# Fitting a minibinder to an Actinosynnema anti-anti-sigma factor

The site on this anti-anti-sigma factor from Actinosynnema poses a mixed chemical problem. Its mostly helical surface sets leucines, valines and alanines beside threonines and arginines, so a binder must cover nonpolar groups while accommodating hydroxyls and positive charges.

Target sequence: MRHHGRTPVVHVAGEVDLVSAPVLRGALDLALEHRPPVLVLDLREVRLLAVAGLAALTGACLRAGELTRLRVVATHHAVLRPLRVTALDRLVEVRPCLGEALAPF

Starting minibinder, 89 residues: PNEYEDDLLEGGFLKTEDNAKAFAEFLKNLYKISKEIAKELVERVKKNLERTGEDEIIKKNIRRVIEDLEKEGDPELDEIIEMLKKILQ

Backbone model:
Amino acid sequence: MRHHGRTPVVHVAGEVDLVSAPVLRGALDLALEHRPPVLVLDLREVRLLAVAGLAALTGACLRAGELTRLRVVATHHAVLRPLRVTALDRLVEVRPCLGEALAPF
Amino acid sequence: PNEYEDDLLEGGFLKTEDNAKAFAEFLKNLYKISKEIAKELVERVKKNLERTGEDEIIKKNIRRVIEDLEKEGDPELDEIIEMLKKILQ
Repeated sequence: MRHHGRTPVVHVAGEVDLVSAPVLRGALDLALEHRPPVLVLDLREVRLLAVAGLAALTGACLRAGELTRLRVVATHHAVLRPLRVTALDRLVEVRPCLGEALAPF
Repeated sequence: PNEYEDDLLEGGFLKTEDNAKAFAEFLKNLYKISKEIAKELVERVKKNLERTGEDEIIKKNIRRVIEDLEKEGDPELDEIIEMLKKILQ
């Protein structure tokens, strides 16, 4: 029997700030627990990404290491601009839609 | 709007104590991922402070970031800590 791993998708909506970032961190930790080849973080419904959310994202990057590719789905300026001004868009794969983020290659 | 690209680090990362704590964690993580990108971010912080006319609230919160990073006790962070300290000189 051969298994094709499912790609976990963490869906986030609303505001990611000091209050909510711990929930995001926990969801990312759970998704990374089984060392998937790809983890998708879907931020399309996020309206505010504060620095606490950026800290959660970079923490996930560290925990993923070379074993898990972290892909971010983002279209809204509330997410794209923080990623660009901090240069995180050079460290994580940013995709415009879930279909592209789930693509095998 | 009256926003600049460097000024669009939303919430003025260093204008509140709560954001300064989150920024310290963010910068620590970023430095461990890419020293180059983390150093670029510190240069943006320096330029932002200069543009504000050496805003005392921002300087206070940079000191908080330095304190938080020093509490890590991690010698790998010494370089980025020294860069932050130079901003305050």

Every structure and binding verdict here comes from computation, not experiment. Each mutant is built from and compared with the incumbent, the best design so far. Substitutions are always in the binder.

## 1. Glu25Tyr, Phe26Tyr, Arg44Pro

This mutant is expected to be a much weaker binder. In the incumbent, Phe26 lies against the target's Val51, Leu54, Ala55, Thr58, Thr86 and Leu88, while Arg44 hydrogen-bonds to the backbone of target Val85. The mutant cannot be placed reliably. A buried hydroxyl or a proline disrupting helix 3 could be responsible.

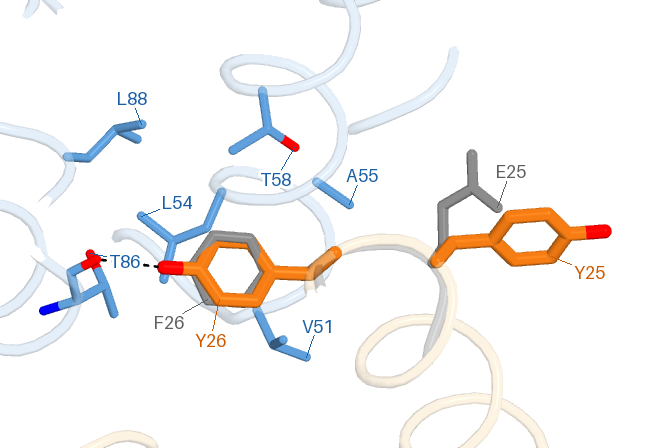
Phe26Tyr and Glu25Tyr, with old side chains gray, new ones orange, and target residues including Leu54, Ala55 and Leu88 blue. The close-ups each come from a single predicted structure, whose polar contacts are dashed; only those that persist from model to model count as bonds in the text.

## 2. Phe13Gln, Glu25Asp, Glu40Asp

Predicted binding is about the same, and the incumbent stays. In helix 1, Gln13 gives up packing against target Leu54 and Thr86 but hydrogen-bonds to the backbone of target Val51, perhaps compensating. The shorter Asp25 and Asp40 scarcely reach target Ala55 and Arg90, respectively.

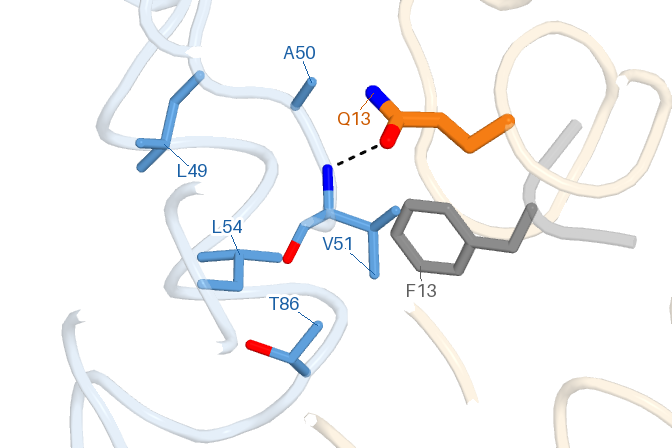
Phe13Gln beside target Ala50, Val51, Leu54 and Thr86.

## 3. Ile33Ala, Ile37Pro

A weaker binder is expected. Ala33 keeps target Leu62 but loses Thr58 and Leu91, and Pro37 gives up packing against target Ala87, Arg90 and Leu91. Reduced nonpolar coverage and a disturbed helix 3 are both plausible causes.

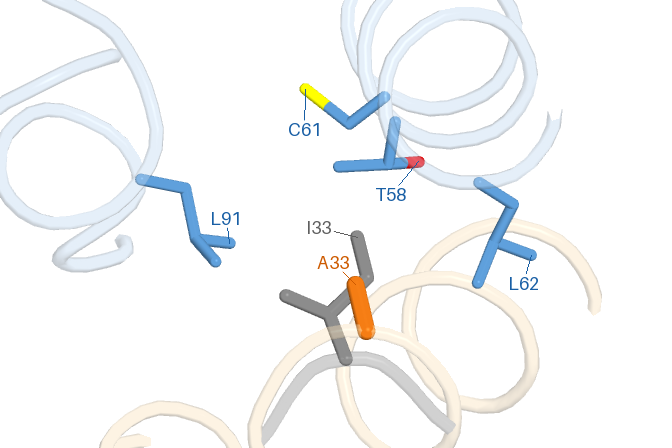
Ile33Ala beside target Thr58, Cys61, Leu62 and Leu91.

## 4. Glu5Ala, Leu9Lys, Glu25Lys

Expected binding hardly changes, so none is kept. Ala5 loses the salt bridge to target Arg84, suggesting that this pairing is dispensable here. Position 9 has no persistent contact either way, and Lys25 rests against target Ala55 as glutamate does.

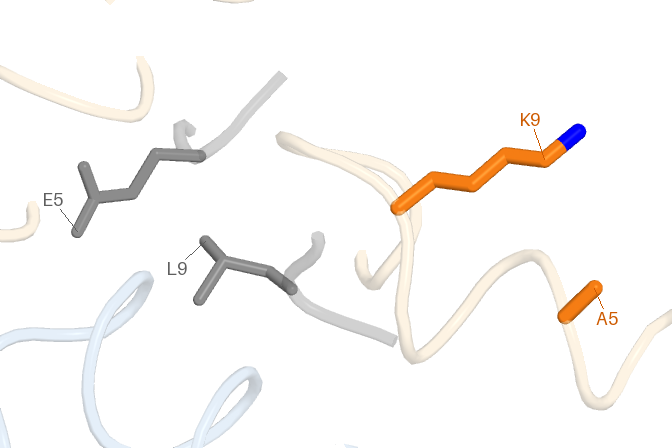
Glu5Ala and Leu9Lys, with the old binder overlaid on the new pose and no target residue near enough to draw.

## 5. Asp18Met, Ala22Met, Arg44Ser

Together these are expected to give a much weaker binder. Both methionines touch target Leu18, but Ser44 loses arginine's hydrogen bond to the backbone of target Val85. Binder Asn29 also loses its bond to the backbone of target Ala55. These losses may outweigh a new salt bridge from binder Asp7 to target Arg81.

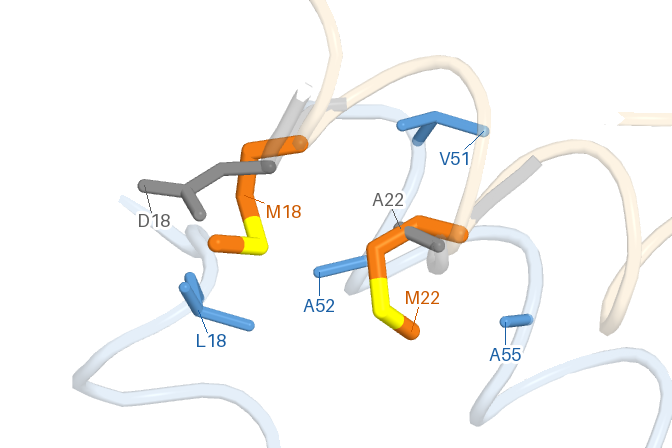
Ala22Met and Asp18Met beside target Leu18, Val51, Ala52 and Ala55.

## 6. Asp18Glu, Asn29Asp, Glu40Lys

The mutant is expected to bind about as well as the incumbent, which remains. Asp29 retains packing against target Thr58 and Leu62 without asparagine's hydrogen bonds, and Lys40 puts a positive charge near target Arg90. Both look unfavorable, and the contacts do not readily explain the tolerance.

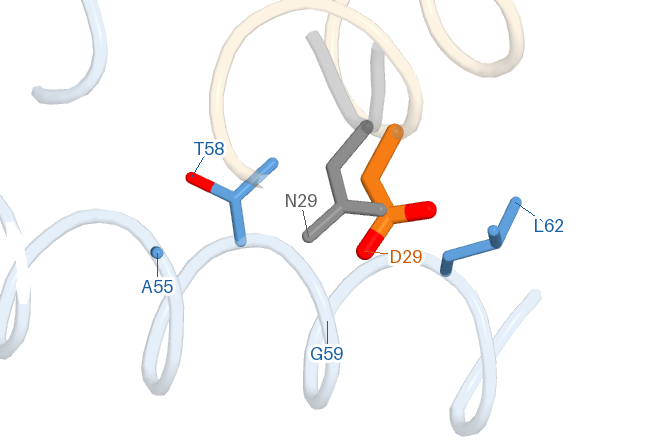
Asn29Asp beside target Ala55, Thr58, Gly59 and Leu62.

## 7. Glu5Asn, Phe26Leu, Lys32Glu

Neither a stronger nor a weaker binder is expected, and nothing carries forward. Leu26 keeps target Leu54, Ala55, Thr58 and Leu88 while releasing Val51 and Thr86, so an aromatic ring seems unnecessary. The salt bridge to target Arg84 disappears, but binder Glu25 forms one with target Arg25.

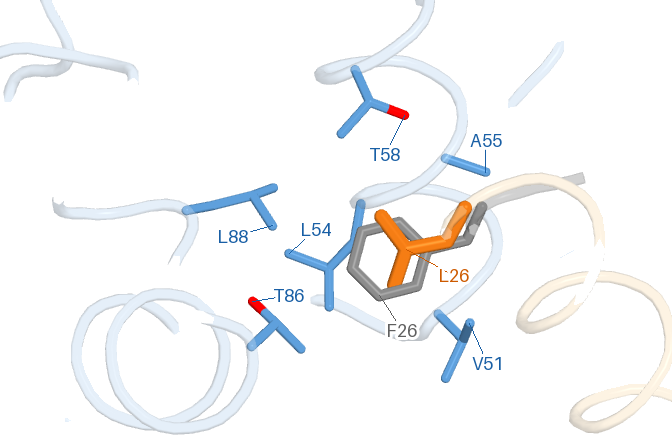
Phe26Leu among target Leu54, Ala55, Thr58 and Leu88.

## 8. Gly12Leu, Phe26Ile, Glu40Asn

This mutant is expected to be a stronger binder and becomes the incumbent. Leu12 reaches target Leu54, where glycine makes no lasting contact. Ile26 covers a smaller patch, target Leu54, Ala55 and Thr58, and Asn40 gives up the salt bridge to target Arg90. Leucine may add nonpolar burial and steady helix 1, though no substitution is isolated.

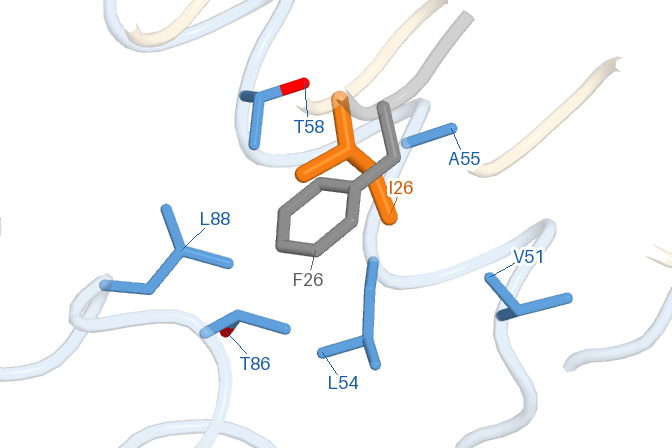
Phe26Ile among target Val51, Leu54, Ala55, Thr58, Thr86 and Leu88.

## 9. Ala22Tyr, Asn29Met, Asn40Glu

The prediction is for a weaker binder. Tyr22 adds target Ala52, Met29 trades a hydrogen bond to target Thr58 for broader packing, and Glu40 restores the bridge to target Arg90. Meanwhile, binder Glu25 loses target Arg25 and Ala55, and binder Ile26 loses target Thr58, possibly outweighing the gains.

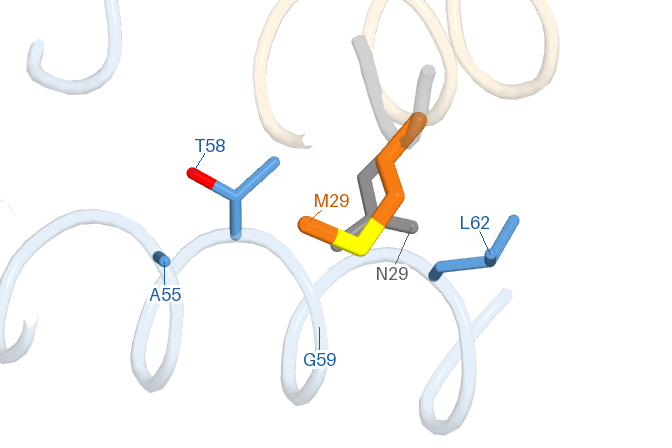
Asn29Met beside target Ala55, Thr58, Gly59 and Leu62.

## 10. Asn29Met, Asn40Glu

This pair is also expected to make a weaker binder. With Ala22 left alone, positions 29 and 40 make the same new contacts, and the same losses occur at binder Glu25 and Ile26. The setback therefore does not require Tyr22, but the other two substitutions remain unseparated.

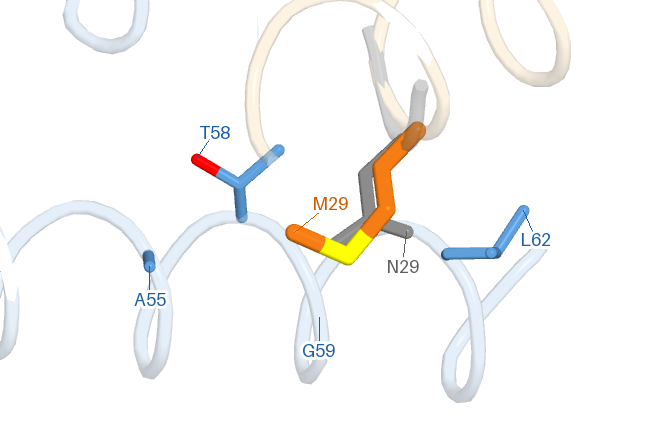
Asn29Met facing target Ala55, Thr58, Gly59 and Leu62.

## 11. Ala22Gly, Ile26Ser, Asn29Val

A much weaker binder is expected. The incumbent's three residues line helix 2 and cover target Val51, Leu54, Ala55 and Thr58, whereas the mutant has no trustworthy bound arrangement. Glycine may loosen the helix, and small, polar serine probably suits this nonpolar patch poorly.

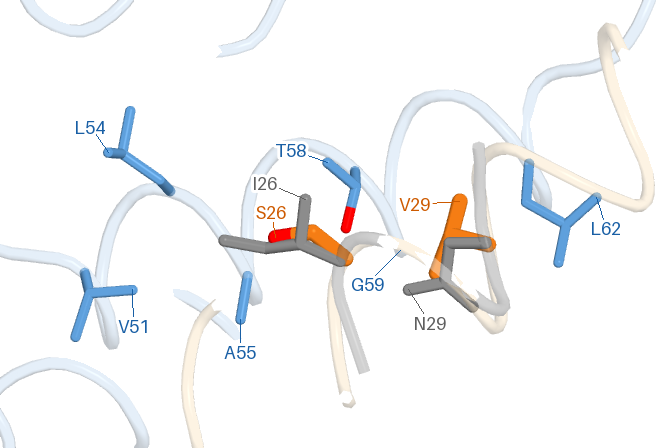
Ile26Ser and Asn29Val overlaid on the earlier design's pose, near target Leu54, Ala55, Thr58 and Leu62.

## 12. Ala22Tyr, Asn29Met, Lys86Glu

This combination is expected to be a stronger binder, and all three substitutions carry forward. Tyr22 extends alanine's contact with target Val51 to Ala52 and Ala55. Flexible Met29 lies across target Ala55, Thr58, Gly59 and Leu62. The target's small residues plausibly leave room for both.

Binder Glu86, in helix 5, has no stable target contact. Mutant 9 differs only in having Glu40 and Lys86, so the reversal could reflect Asn40, Glu86 or both.

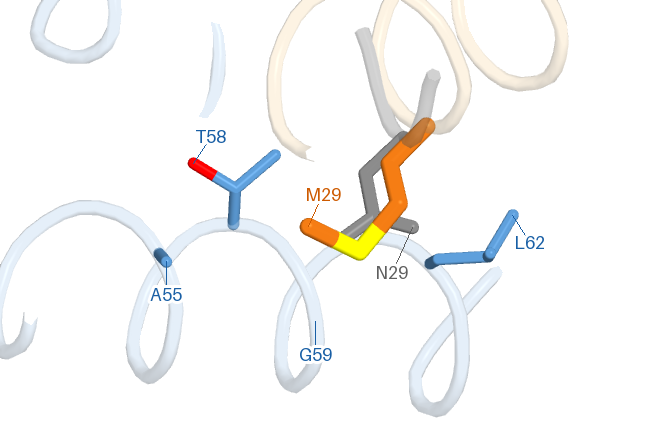
Asn29Met against target Ala55, Thr58, Gly59 and Leu62.

## 13. Pro1Ser, Ile57Thr

A stronger binder is expected, making this the new incumbent. Neither the binder's first residue nor position 57 in helix 4 touches the target consistently, before or after. The contacts do not explain the gain.

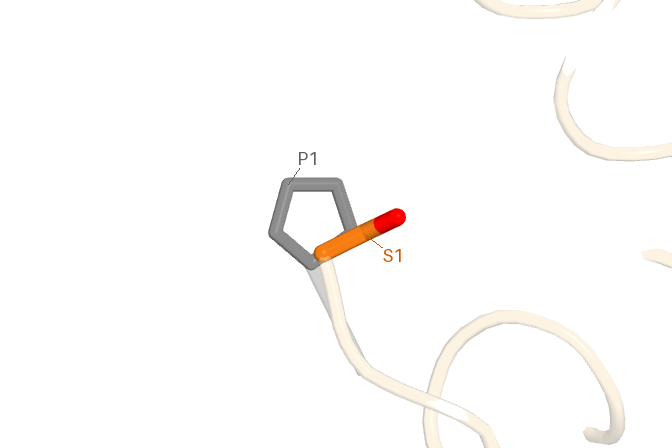
Pro1Ser, with no target residue close enough to show.

## 14. Leu8Ile, Met29Gln

These substitutions are expected to yield a weaker binder. Ile8 keeps target Val85 but loses Arg81, while Gln29 keeps target Thr58 and Leu62 but loses Ala55 and Gly59. Altered branching at 8 or a polar amide at 29 may cover the surface less well.

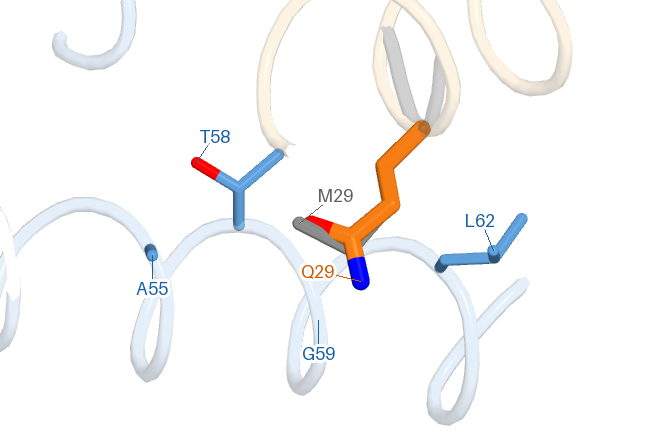
Met29Gln beside target Ala55, Thr58, Gly59 and Leu62.

## 15. Asn19Asp, Tyr22Phe, Ile26Phe

The mutant is expected to be a far weaker binder. Asp19 only grazes target Val51, and Phe22 exchanges target Ala55 for Leu18. Phe26 meets target Thr58, Thr86 and Leu88 in place of Leu54 and Ala55. Since the starting design accommodates Phe26, any penalty from that ring probably depends on its neighbors.

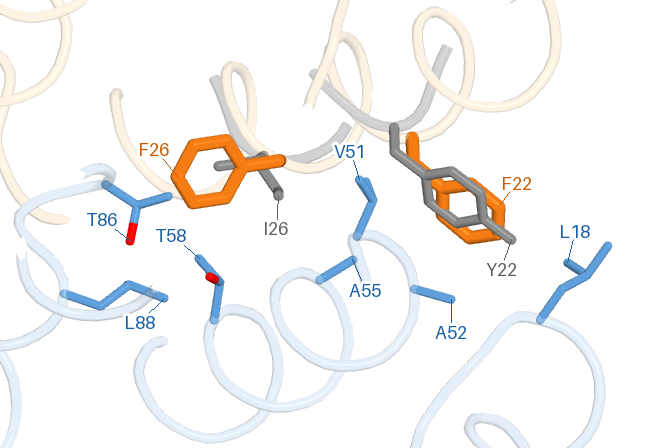
Ile26Phe and Tyr22Phe among target Leu18, Val51, Ala55, Thr58 and Leu88.

## 16. Glu5Tyr, Leu8Ile, Ile26Ala

Here too, a much weaker binder is expected. Tyr5 loses target Arg84, Ile8 loses target Arg81, and Ala26 no longer reaches target Leu54. Binder Arg44 also loses its hydrogen bond to target Val85. Earlier mutants tolerate losing Glu5, so the other losses may matter more, although tyrosine could carry its own cost.

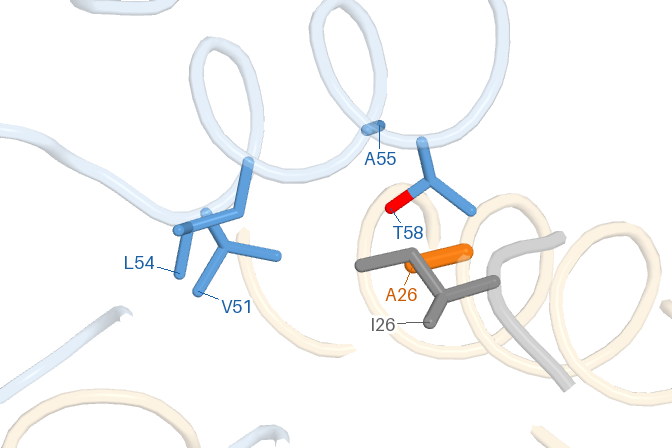
Ile26Ala beside target Val51, Leu54, Ala55 and Thr58.

## What this target wants

Mutant 13 is the best design and is expected to be a much stronger binder than the start. It carries Pro1Ser, Gly12Leu, Ala22Tyr, Phe26Ile, Asn29Met, Glu40Asn, Ile57Thr and Lys86Glu.

Final sequence: SNEYEDDLLEGLFLKTEDNAKYFAEILKMLYKISKEIAKNLVERVKKNLERTGEDETIKKNIRRVIEDLEKEGDPELDEIIEMLKEILQ

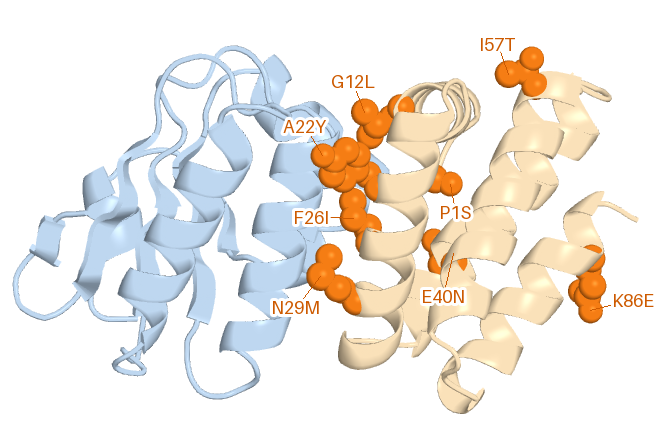
The final complex, with the target pale blue, the binder pale orange and side chains that differ from the start as orange spheres.

The predictions favor broad, largely nonpolar coverage, though grouped substitutions make each positional preference an inference. Binder helix 2 supplies aromatic Tyr22, branched Ile26, flexible Met29 and Ile33 along the target helix from Val51 to Leu62. From helix 1, Leu12 and Phe13 cover target Val51, and Leu8 meets target Arg81 and Val85. From helix 3, Ile37 covers target Arg90 and Leu91, while the long Arg44 hydrogen-bonds to the backbone of target Val85.

The predictions also favor keeping Arg44 and a medium-sized aliphatic residue at 26, while avoiding helical prolines and very small side chains at 26 or 33. Salt bridges to target Arg84 and Arg90 appear less important than preserving this packing.